Side chains at the interface of a minibinder and a DUF1273 protein

The target was a DUF1273 domain-containing protein from Clostridia, possibly just one domain of it. Its site was mostly helical, mixing aromatic and charged side chains, with an adjoining loop.

Target sequence: MVIAFLGHSDFIGWAEYESTMMHLLKAIIGEEAVDFYLGGYGNFDSFAYECCRKYKLNNKRCNLVFVTPYVTEEYQRTRLQYEKERYDCILYPEIEDKPLRFAITYRNRAMIDSADVVIAYIRKTYGGAYKTYRYAIGKNKTVINLADEEALQRFCI

Starting minibinder, 66 residues: MTEEEYVRKFQKIEREHYEKEQELLKGKKPDEEQKKKFTKAFDKFLKRLRELSEKYLKEKAEEKKQ

The predicted pose of the binder on its target:
């Protein structure tokens, strides 16, 4: 099972949503093996990372997967060497033929394309996170938006 | 604390973390000592955000009880 995460870079609801995220992960994953696709930009990704790390403490059949935002030699030699220390493995999306200024957009789409479930926090109808959210909906992905109380009720949260 | 104060403190933590990362990355080869410093800075950043968010949530819950 692949779970991807998608939220606003200015996410500030860390304590408010931690318990909800942990219950949701248990409800979605059950007894399955899971890969957490991470490395998005901003505070929701940092929040998701910490929740996934907490989940991994009690669940052997999971991996923290860094989906690198850039595949350039410079990035791989420098920033990536530091980032990968916090993950179980690295995924190199097929984005080398895309303009570098759009690398993050195409990396995010690669994460969505591979995901079985997308856990989101979307409250704004503008910005990069919202555009990626619309991409996921257009691909008919299972998207669970933490900002949508009705969607959460299905998981007894 | 007000929501405006919370946002300002959150943004300050983000700026300080960004500055710390830039300092650690400045022209240095990624050896094991530098990787540990980078990871430690990240763990401190997450801890600071969690603690701030917990304080804000607790204060909001206490206001709601009044």
């Amino acid at each position: 099972m692949v779970i991807a995460f998608l939220g606003h870079s200015d996410f500030i609801g860390w304590a408010e949503y931690e318990s909800t995220m942990m219950h949701l992960l248990k409800a979605i994953i059950g007894e399955e093996a899971v890969d957490f696709y991470l490395g998005g930009y901003g505070n929701f990704d940092s929040f998701a990372y910490e929740c996934c790390r907490k989940y991994k403490l009690n669940n052997k059949r999971c991996n923290l997967v860094f989906v690198t935002p850039y595949v350039t030699e410079e990035y791989q030699r420098t920033r990536l060497q530091y980032e990968k220390e916090r993950y179980d493995c690295i995924l190199y999306p097929e984005i080398e033929d895309k303009p570098l200024r759009f690398a993050i957009t195409y990396r995010n789409r690669a994460m969505i394309d591979s995901a079985d479930v997308v856990i989101a926090y979307i409250r704004k109808t503008y910005g990069g996170a919202y555009k990626t959210y619309r991409y996921a909906i257009g691909k008919n992905k299972t998207v669970i938006n933490l900002a949508d109380e009705e969607a959460l009720q299905r998981f007894c949260i | 604390m007000t929501e405006e104060e919370y946002v300002r403190k959150f943004q300050k933590i983000e700026r300080e973390h960004y500055e710390k990362e830039q300092e650690l990355l400045k022209g240095k080869k990624p050896d094991e000592e530098q990787k540990k410093k980078f990871t430690k800075a990240f763990d401190k950043f997450l801890k600071r955000l969690r603690e701030l968010s917990e304080k804000y949530l607790k204060e909001k819950a206490e206001e709601k009880k009044q």

The binder laid two helices across the site, from the target's Ile12 and Trp14 at one end to its Tyr82 at the other. All structures and outcomes came from computation, with nothing measured in the laboratory. Each candidate carried binder mutations made on the best design so far, the template, and was compared with it.

The first candidate combined Arg8→Lys, Leu25→Val, Leu49→Met and Glu54→Val, and it ranked better. In the first helix, position 8 had no lasting target contact, while the shorter Val25 kept the target's Tyr82 but lost its Arg79. In the second helix, Met49 lay against the target's Trp14, as leucine had. Val54 removed a negative charge near the target's Glu18, plausibly easing repulsion, though no mutation was tested alone. This became the template.

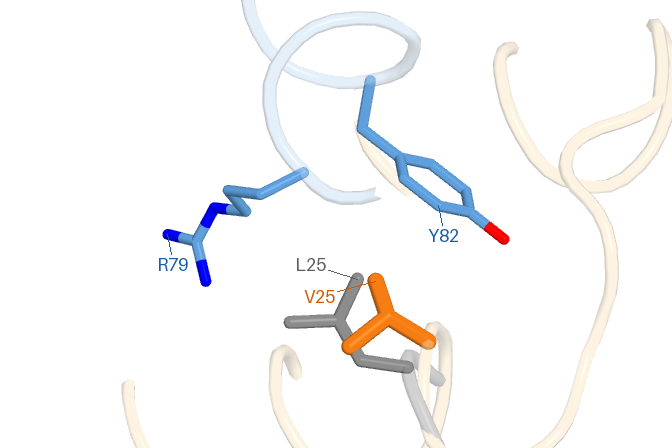
Leu25→Val beside the target's Arg79 and Tyr82, with the old side chain gray, the new one orange and target residues blue. Throughout, dashed lines are the polar contacts of just the one model drawn; the description keeps to bonds found in a majority of the models.

Lys35→Ser, Phe38→Tyr, Ser53→Ile and Leu57→Phe together came out far behind in the prediction. No reliable binding arrangement emerged, leaving only the old contacts to reason from. Lys35 had formed a salt bridge with the target's Glu85, and Phe38 had rested against its Arg79, Tyr82 and Glu83. Ser53 had hydrogen-bonded to the backbone of the target's Ala15, a residue Leu57 also touched. Lost polar contacts or added bulk could have been responsible.

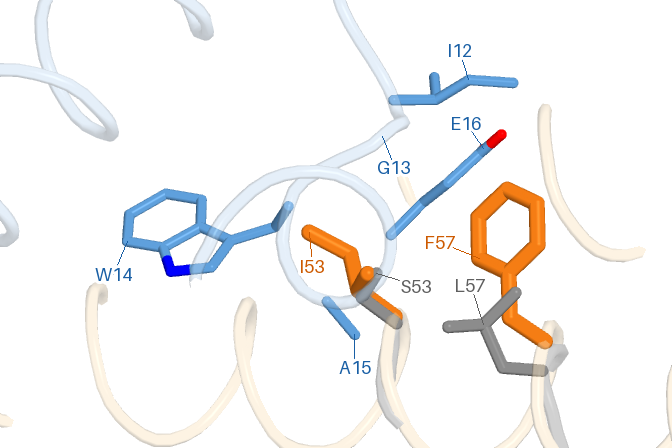
Ser53→Ile and Leu57→Phe overlaid on the template's pose, beside target residues Ile12 through Glu16.

With Glu3→Phe, predicted affinity decreased sharply. Near the start of the first helix, the glutamate had only grazed the target's Ile12. A ring might seem a good partner for isoleucine, yet the complex could not be modelled with confidence, and that faint contact did not explain why.

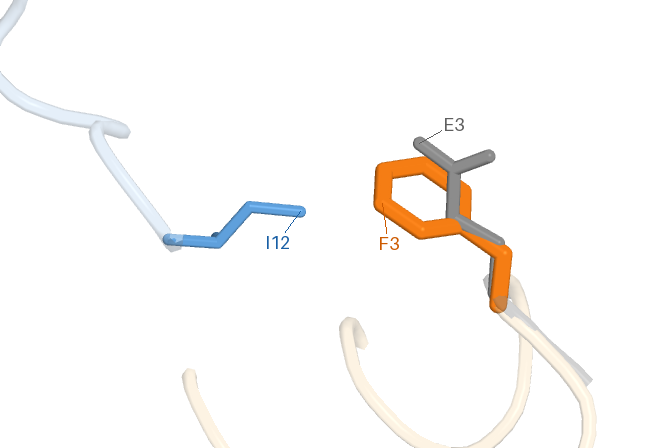
Glu3→Phe overlaid on the template's pose, near the target's Ile12.

Thr39→Val left the ranking essentially unchanged. This second-helix swap replaced a hydroxyl with a methyl, and the contact moved from the target's Arg86 to its Glu85. The binder's Phe38 picked up Arg86, perhaps compensating. The template kept threonine.

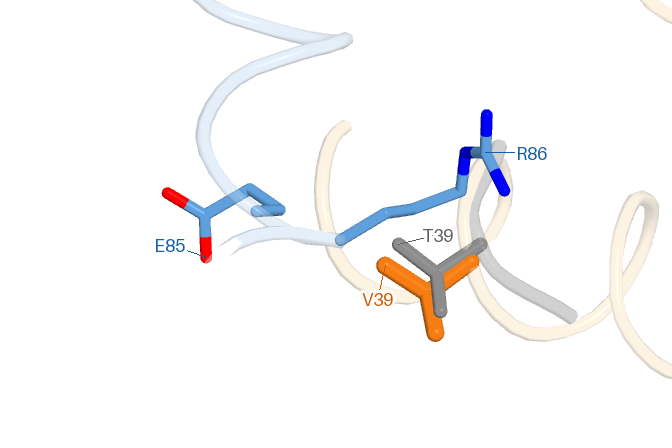
Thr39→Val with the target's Glu85 and Arg86.

The next candidate, with Phe38→Asp, Phe45→Thr and Val54→Arg, ranked much worse. Its placement on the target was uncertain. Phe45 and Val54 had been marginal contacts, whereas aspartate at 38 removed a broad nonpolar surface and could have brought like charge toward the target's Glu83. That made it a reasonable suspect, though an unproven one.

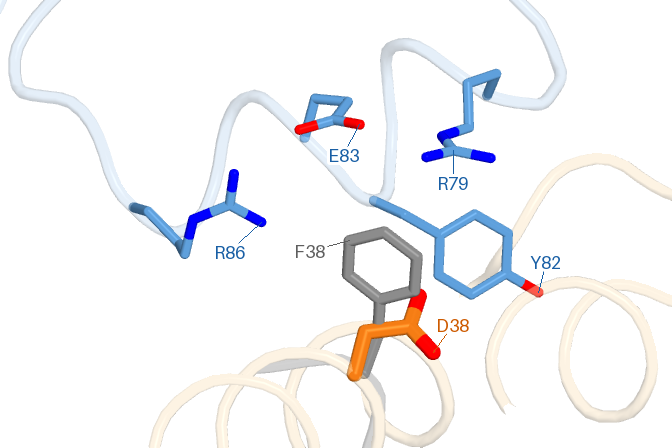
Phe38→Asp overlaid on the template's pose, among the target's Arg79, Tyr82, Glu83 and Arg86.

Glu14→Lys, Gln34→Ser, Lys35→Asn and Leu57→His were jointly expected to reduce affinity greatly. Again the prediction settled on no dependable arrangement. The set reversed the charge of a hydrogen-bond partner of the target's Asn43, shortened a side chain lying on its Tyr82, removed the charge facing its Glu85 and put a polar ring beside its Ala15. These effects could not be separated.

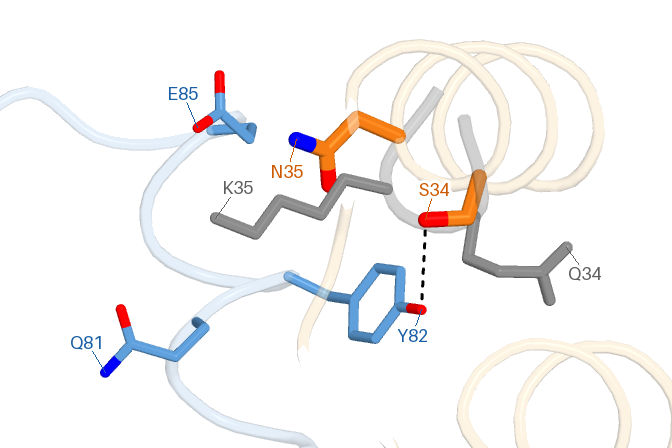
Lys35→Asn and Gln34→Ser near the target's Gln81, Tyr82 and Glu85.

A candidate carrying Lys35→Leu, Asp43→Asn, Arg50→Glu and Ser53→Val also fell far behind in the prediction. No trustworthy complex was obtained. The original residues at 35, 43 and 50 had formed salt bridges with the target's Glu85, Arg53 and Glu18, respectively. None of those pairings was possible now, and valine could not supply the hydroxyl of the binder's Ser53.

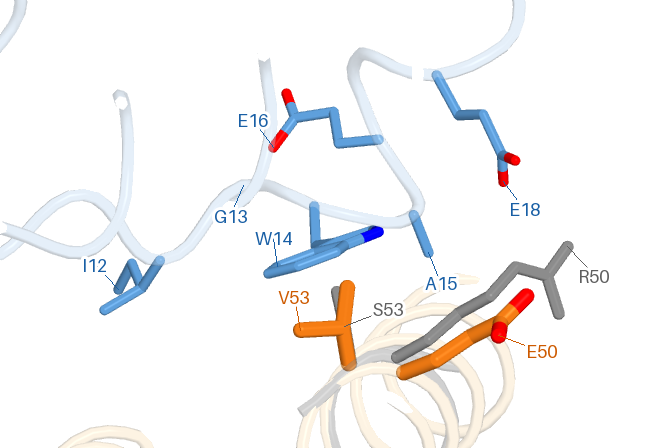
Ser53→Val and Arg50→Glu overlaid on the template's pose, beside the target's Ile12 through Glu16 and Glu18.

Gln34→Trp on its own ranked far worse. Early in the second helix, glutamine had leaned on the target's Tyr82, which the binder's Val25 and Pro30 also touched. The large indole may have overcrowded this corner, although the modelled position was too uncertain to confirm that.

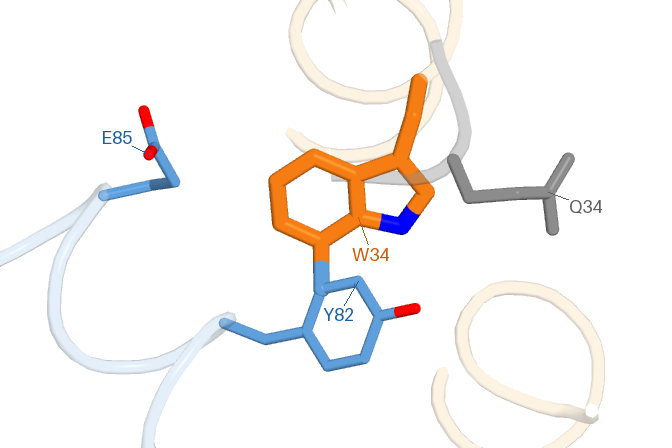
Gln34→Trp near the target's Tyr82 and Glu85.

Asp43→Asn, now alone, produced a large decrease in predicted affinity. The binder no longer had a well-defined placement. Asparagine is close to aspartate in shape but uncharged, so the salt bridge from the middle of the second helix to the target's Arg53 was probably important.

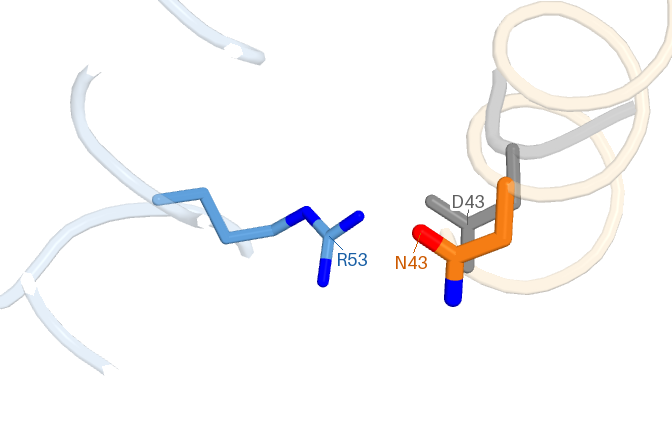
Asp43→Asn opposite the target's Arg53.

Lys35→Arg, Phe38→Val and Leu57→Val together ranked well below the template, a large drop. The resulting complex was doubtful. Arginine preserved the charge facing the target's Glu85, but the valines offered less surface toward its Tyr82 and Ala15. Valine is also less comfortable in a helix, so both packing and helix stability may have suffered.

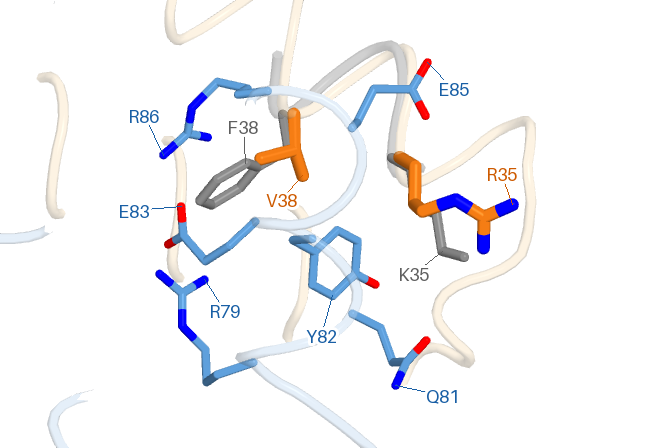
Lys35→Arg and Phe38→Val with the target's Arg79, Gln81, Tyr82, Glu83, Glu85 and Arg86.

Phe10→Met was expected to enhance affinity. From the first helix, phenylalanine had contacted the target's Ile12; methionine kept that contact and reached its Trp14 as well. A flexible nonpolar chain apparently fitted this loop better than a rigid ring. The mutation was carried into the template.

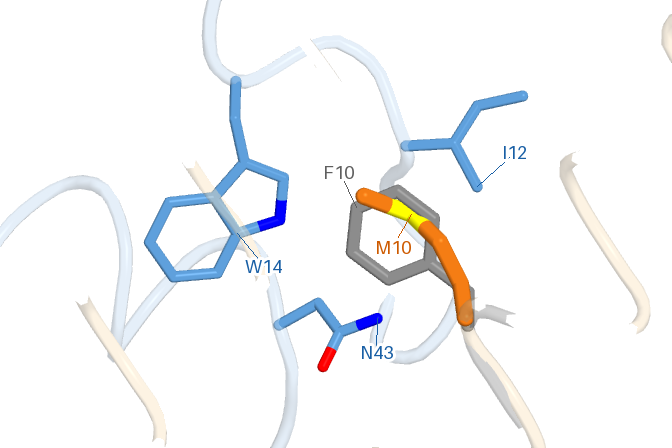
Phe10→Met with the target's Ile12, Trp14 and Asn43.

Thr39→Tyr came out behind in the prediction. Tyrosine retained the target's Arg86, reached its Glu85 and hydrogen-bonded to its Arg53, so the contacts alone did not explain the decline. Since valine had been tolerated, this charged patch may simply have suited a compact side chain.

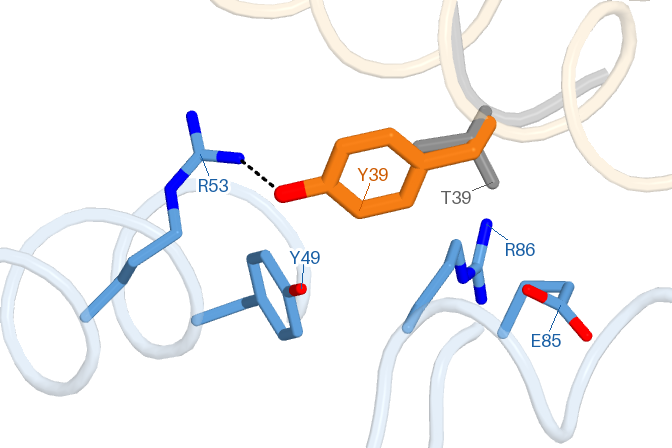
Thr39→Tyr among the target's Tyr49, Arg53, Glu85 and Arg86.

With Tyr6→Leu, Glu21→Gln, Lys28→Leu and Phe42→Lys, the candidate ranked worse. Leu6 still touched the target's Ile12 but could not hydrogen-bond to its backbone. Gln21 gave up the salt bridge to the target's Arg79, while also removing a like charge near its Glu83. Loop position 28 stayed peripheral. Lys42 lost the target's Tyr49 and set a positive side chain against its Arg86. Together, these costs seemed to outweigh a new salt bridge between Arg86 and the binder's Asp43.

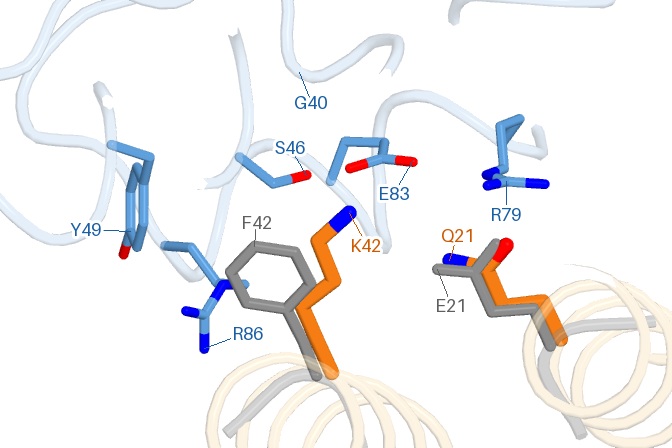
Phe42→Lys and Glu21→Gln with the target's Gly40, Ser46, Tyr49, Arg79, Glu83 and Arg86.

Predicted affinity decreased steeply for Phe45→Leu, Leu46→Ala, Ser53→Ala and Leu57→Asp. The binder's Leu46 had nestled among the target's Trp14, Ser46, Tyr49 and Glu50, and alanine reached only Glu50. Ala53 lost the hydrogen bonds to the backbone of the target's Trp14 and Ala15. Asp57 merely brushed that alanine, while position 45 remained marginal. The binder's Glu14 also lost its hydrogen bond to the target's Asn43. Thinner packing and missing bonds probably both contributed.

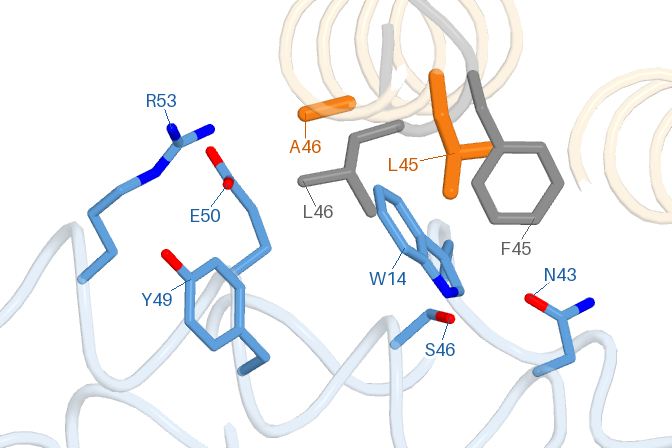
Leu46→Ala and Phe45→Leu with the target's Trp14, Asn43, Ser46, Tyr49, Glu50 and Arg53.

Glu14→Asp, Gln34→Ser and Arg50→Tyr came out ahead in the prediction. Asp14 preserved the hydrogen bond to the target's Asn43, and Ser34 added one to its Tyr82. Tyr50 traded the salt bridge with the target's Glu18 for a hydrogen bond, laying its ring against that residue and Ala15. Nearby, the binder's Leu57 gained the target's Glu16, while its Ser53 lost the backbone bond to Trp14. Credit belonged to the combination, which became the template. Ser34 had also appeared in a poorly ranked candidate, a reminder that a group's outcome need not describe each member.

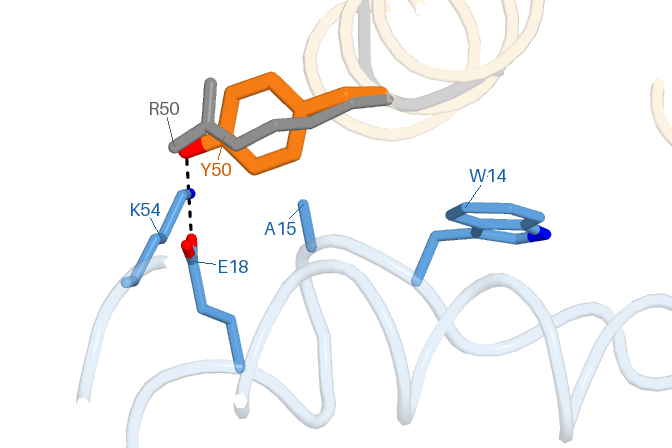
Arg50→Tyr with the target's Trp14, Ala15, Glu18 and Lys54.

Thr39→Val, tried on this template, made no appreciable difference to predicted affinity. As before, contact shifted from the target's Arg86 to its Glu85, and the binder's Phe38 took up Arg86. The hydroxyl appeared dispensable, but threonine stayed.

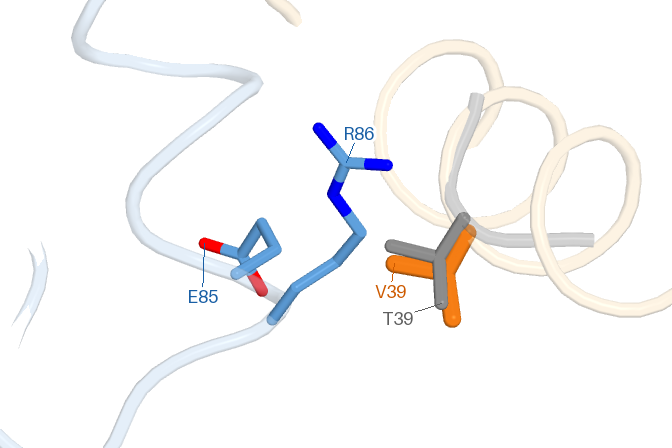
Thr39→Val beside the target's Glu85 and Arg86.

Glu3→Ser ranked level with the template. Serine let go of the target's Ile12, which glutamate had by now been contacting, suggesting that this contact mattered little. The earlier phenylalanine result thus more likely reflected the ring's arrival than the acid's loss. Glutamate was retained.

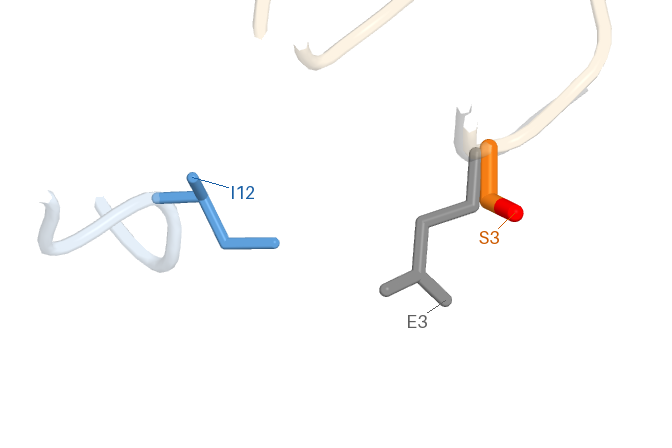
Glu3→Ser near the target's Ile12.

The best design carried Arg8→Lys, Phe10→Met, Glu14→Asp, Leu25→Val, Gln34→Ser, Leu49→Met, Arg50→Tyr and Glu54→Val. It ranked far better than the start, and its interface was predicted with confidence.

Final sequence: MTEEEYVKKMQKIDREHYEKEQELVKGKKPDEESKKKFTKAFDKFLKRMYELSVKYLKEKAEEKKQ

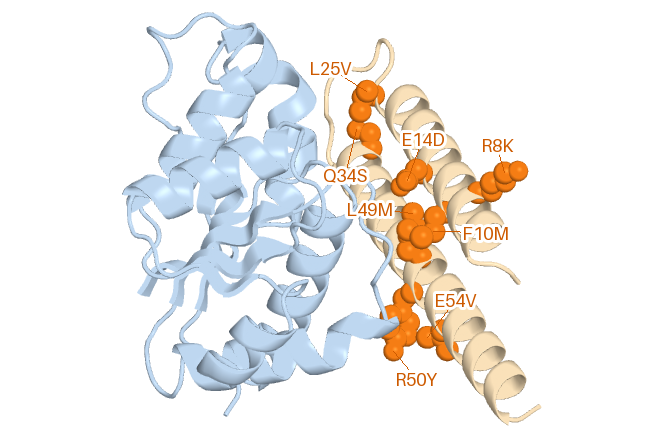
The final complex, target pale blue and binder pale orange, with side chains that differ from the start as orange spheres.

Overall, the predictions favored nonpolar cover for the target's Ile12 and Trp14, supplied by the binder's Met10, Leu46 and Met49, with Phe42 against the target's Tyr49 and Phe38 against its Tyr82. They favored an acid at binder position 43, facing the target's Arg53. The best design also paired Glu21 with the target's Arg79, kept Lys35 beside its Glu85 and Leu57 on its Ala15, and made hydrogen bonds through Tyr6, Asp14, Ser34, Tyr50 and Ser53. Among these features, Met10 and Asp43 were supported by single mutations, while evidence for the rest came from combinations and modelled contacts.

The predictions argued against large aromatics at binder positions 3, 34 and 39, against neutralizing Asp43 and, less certainly, against shrinking the side chains at 38 and 46 or losing the hydroxyl at 53. What they favored was close nonpolar packing along both helices, with charges and hydroxyls placed where the target offered a partner.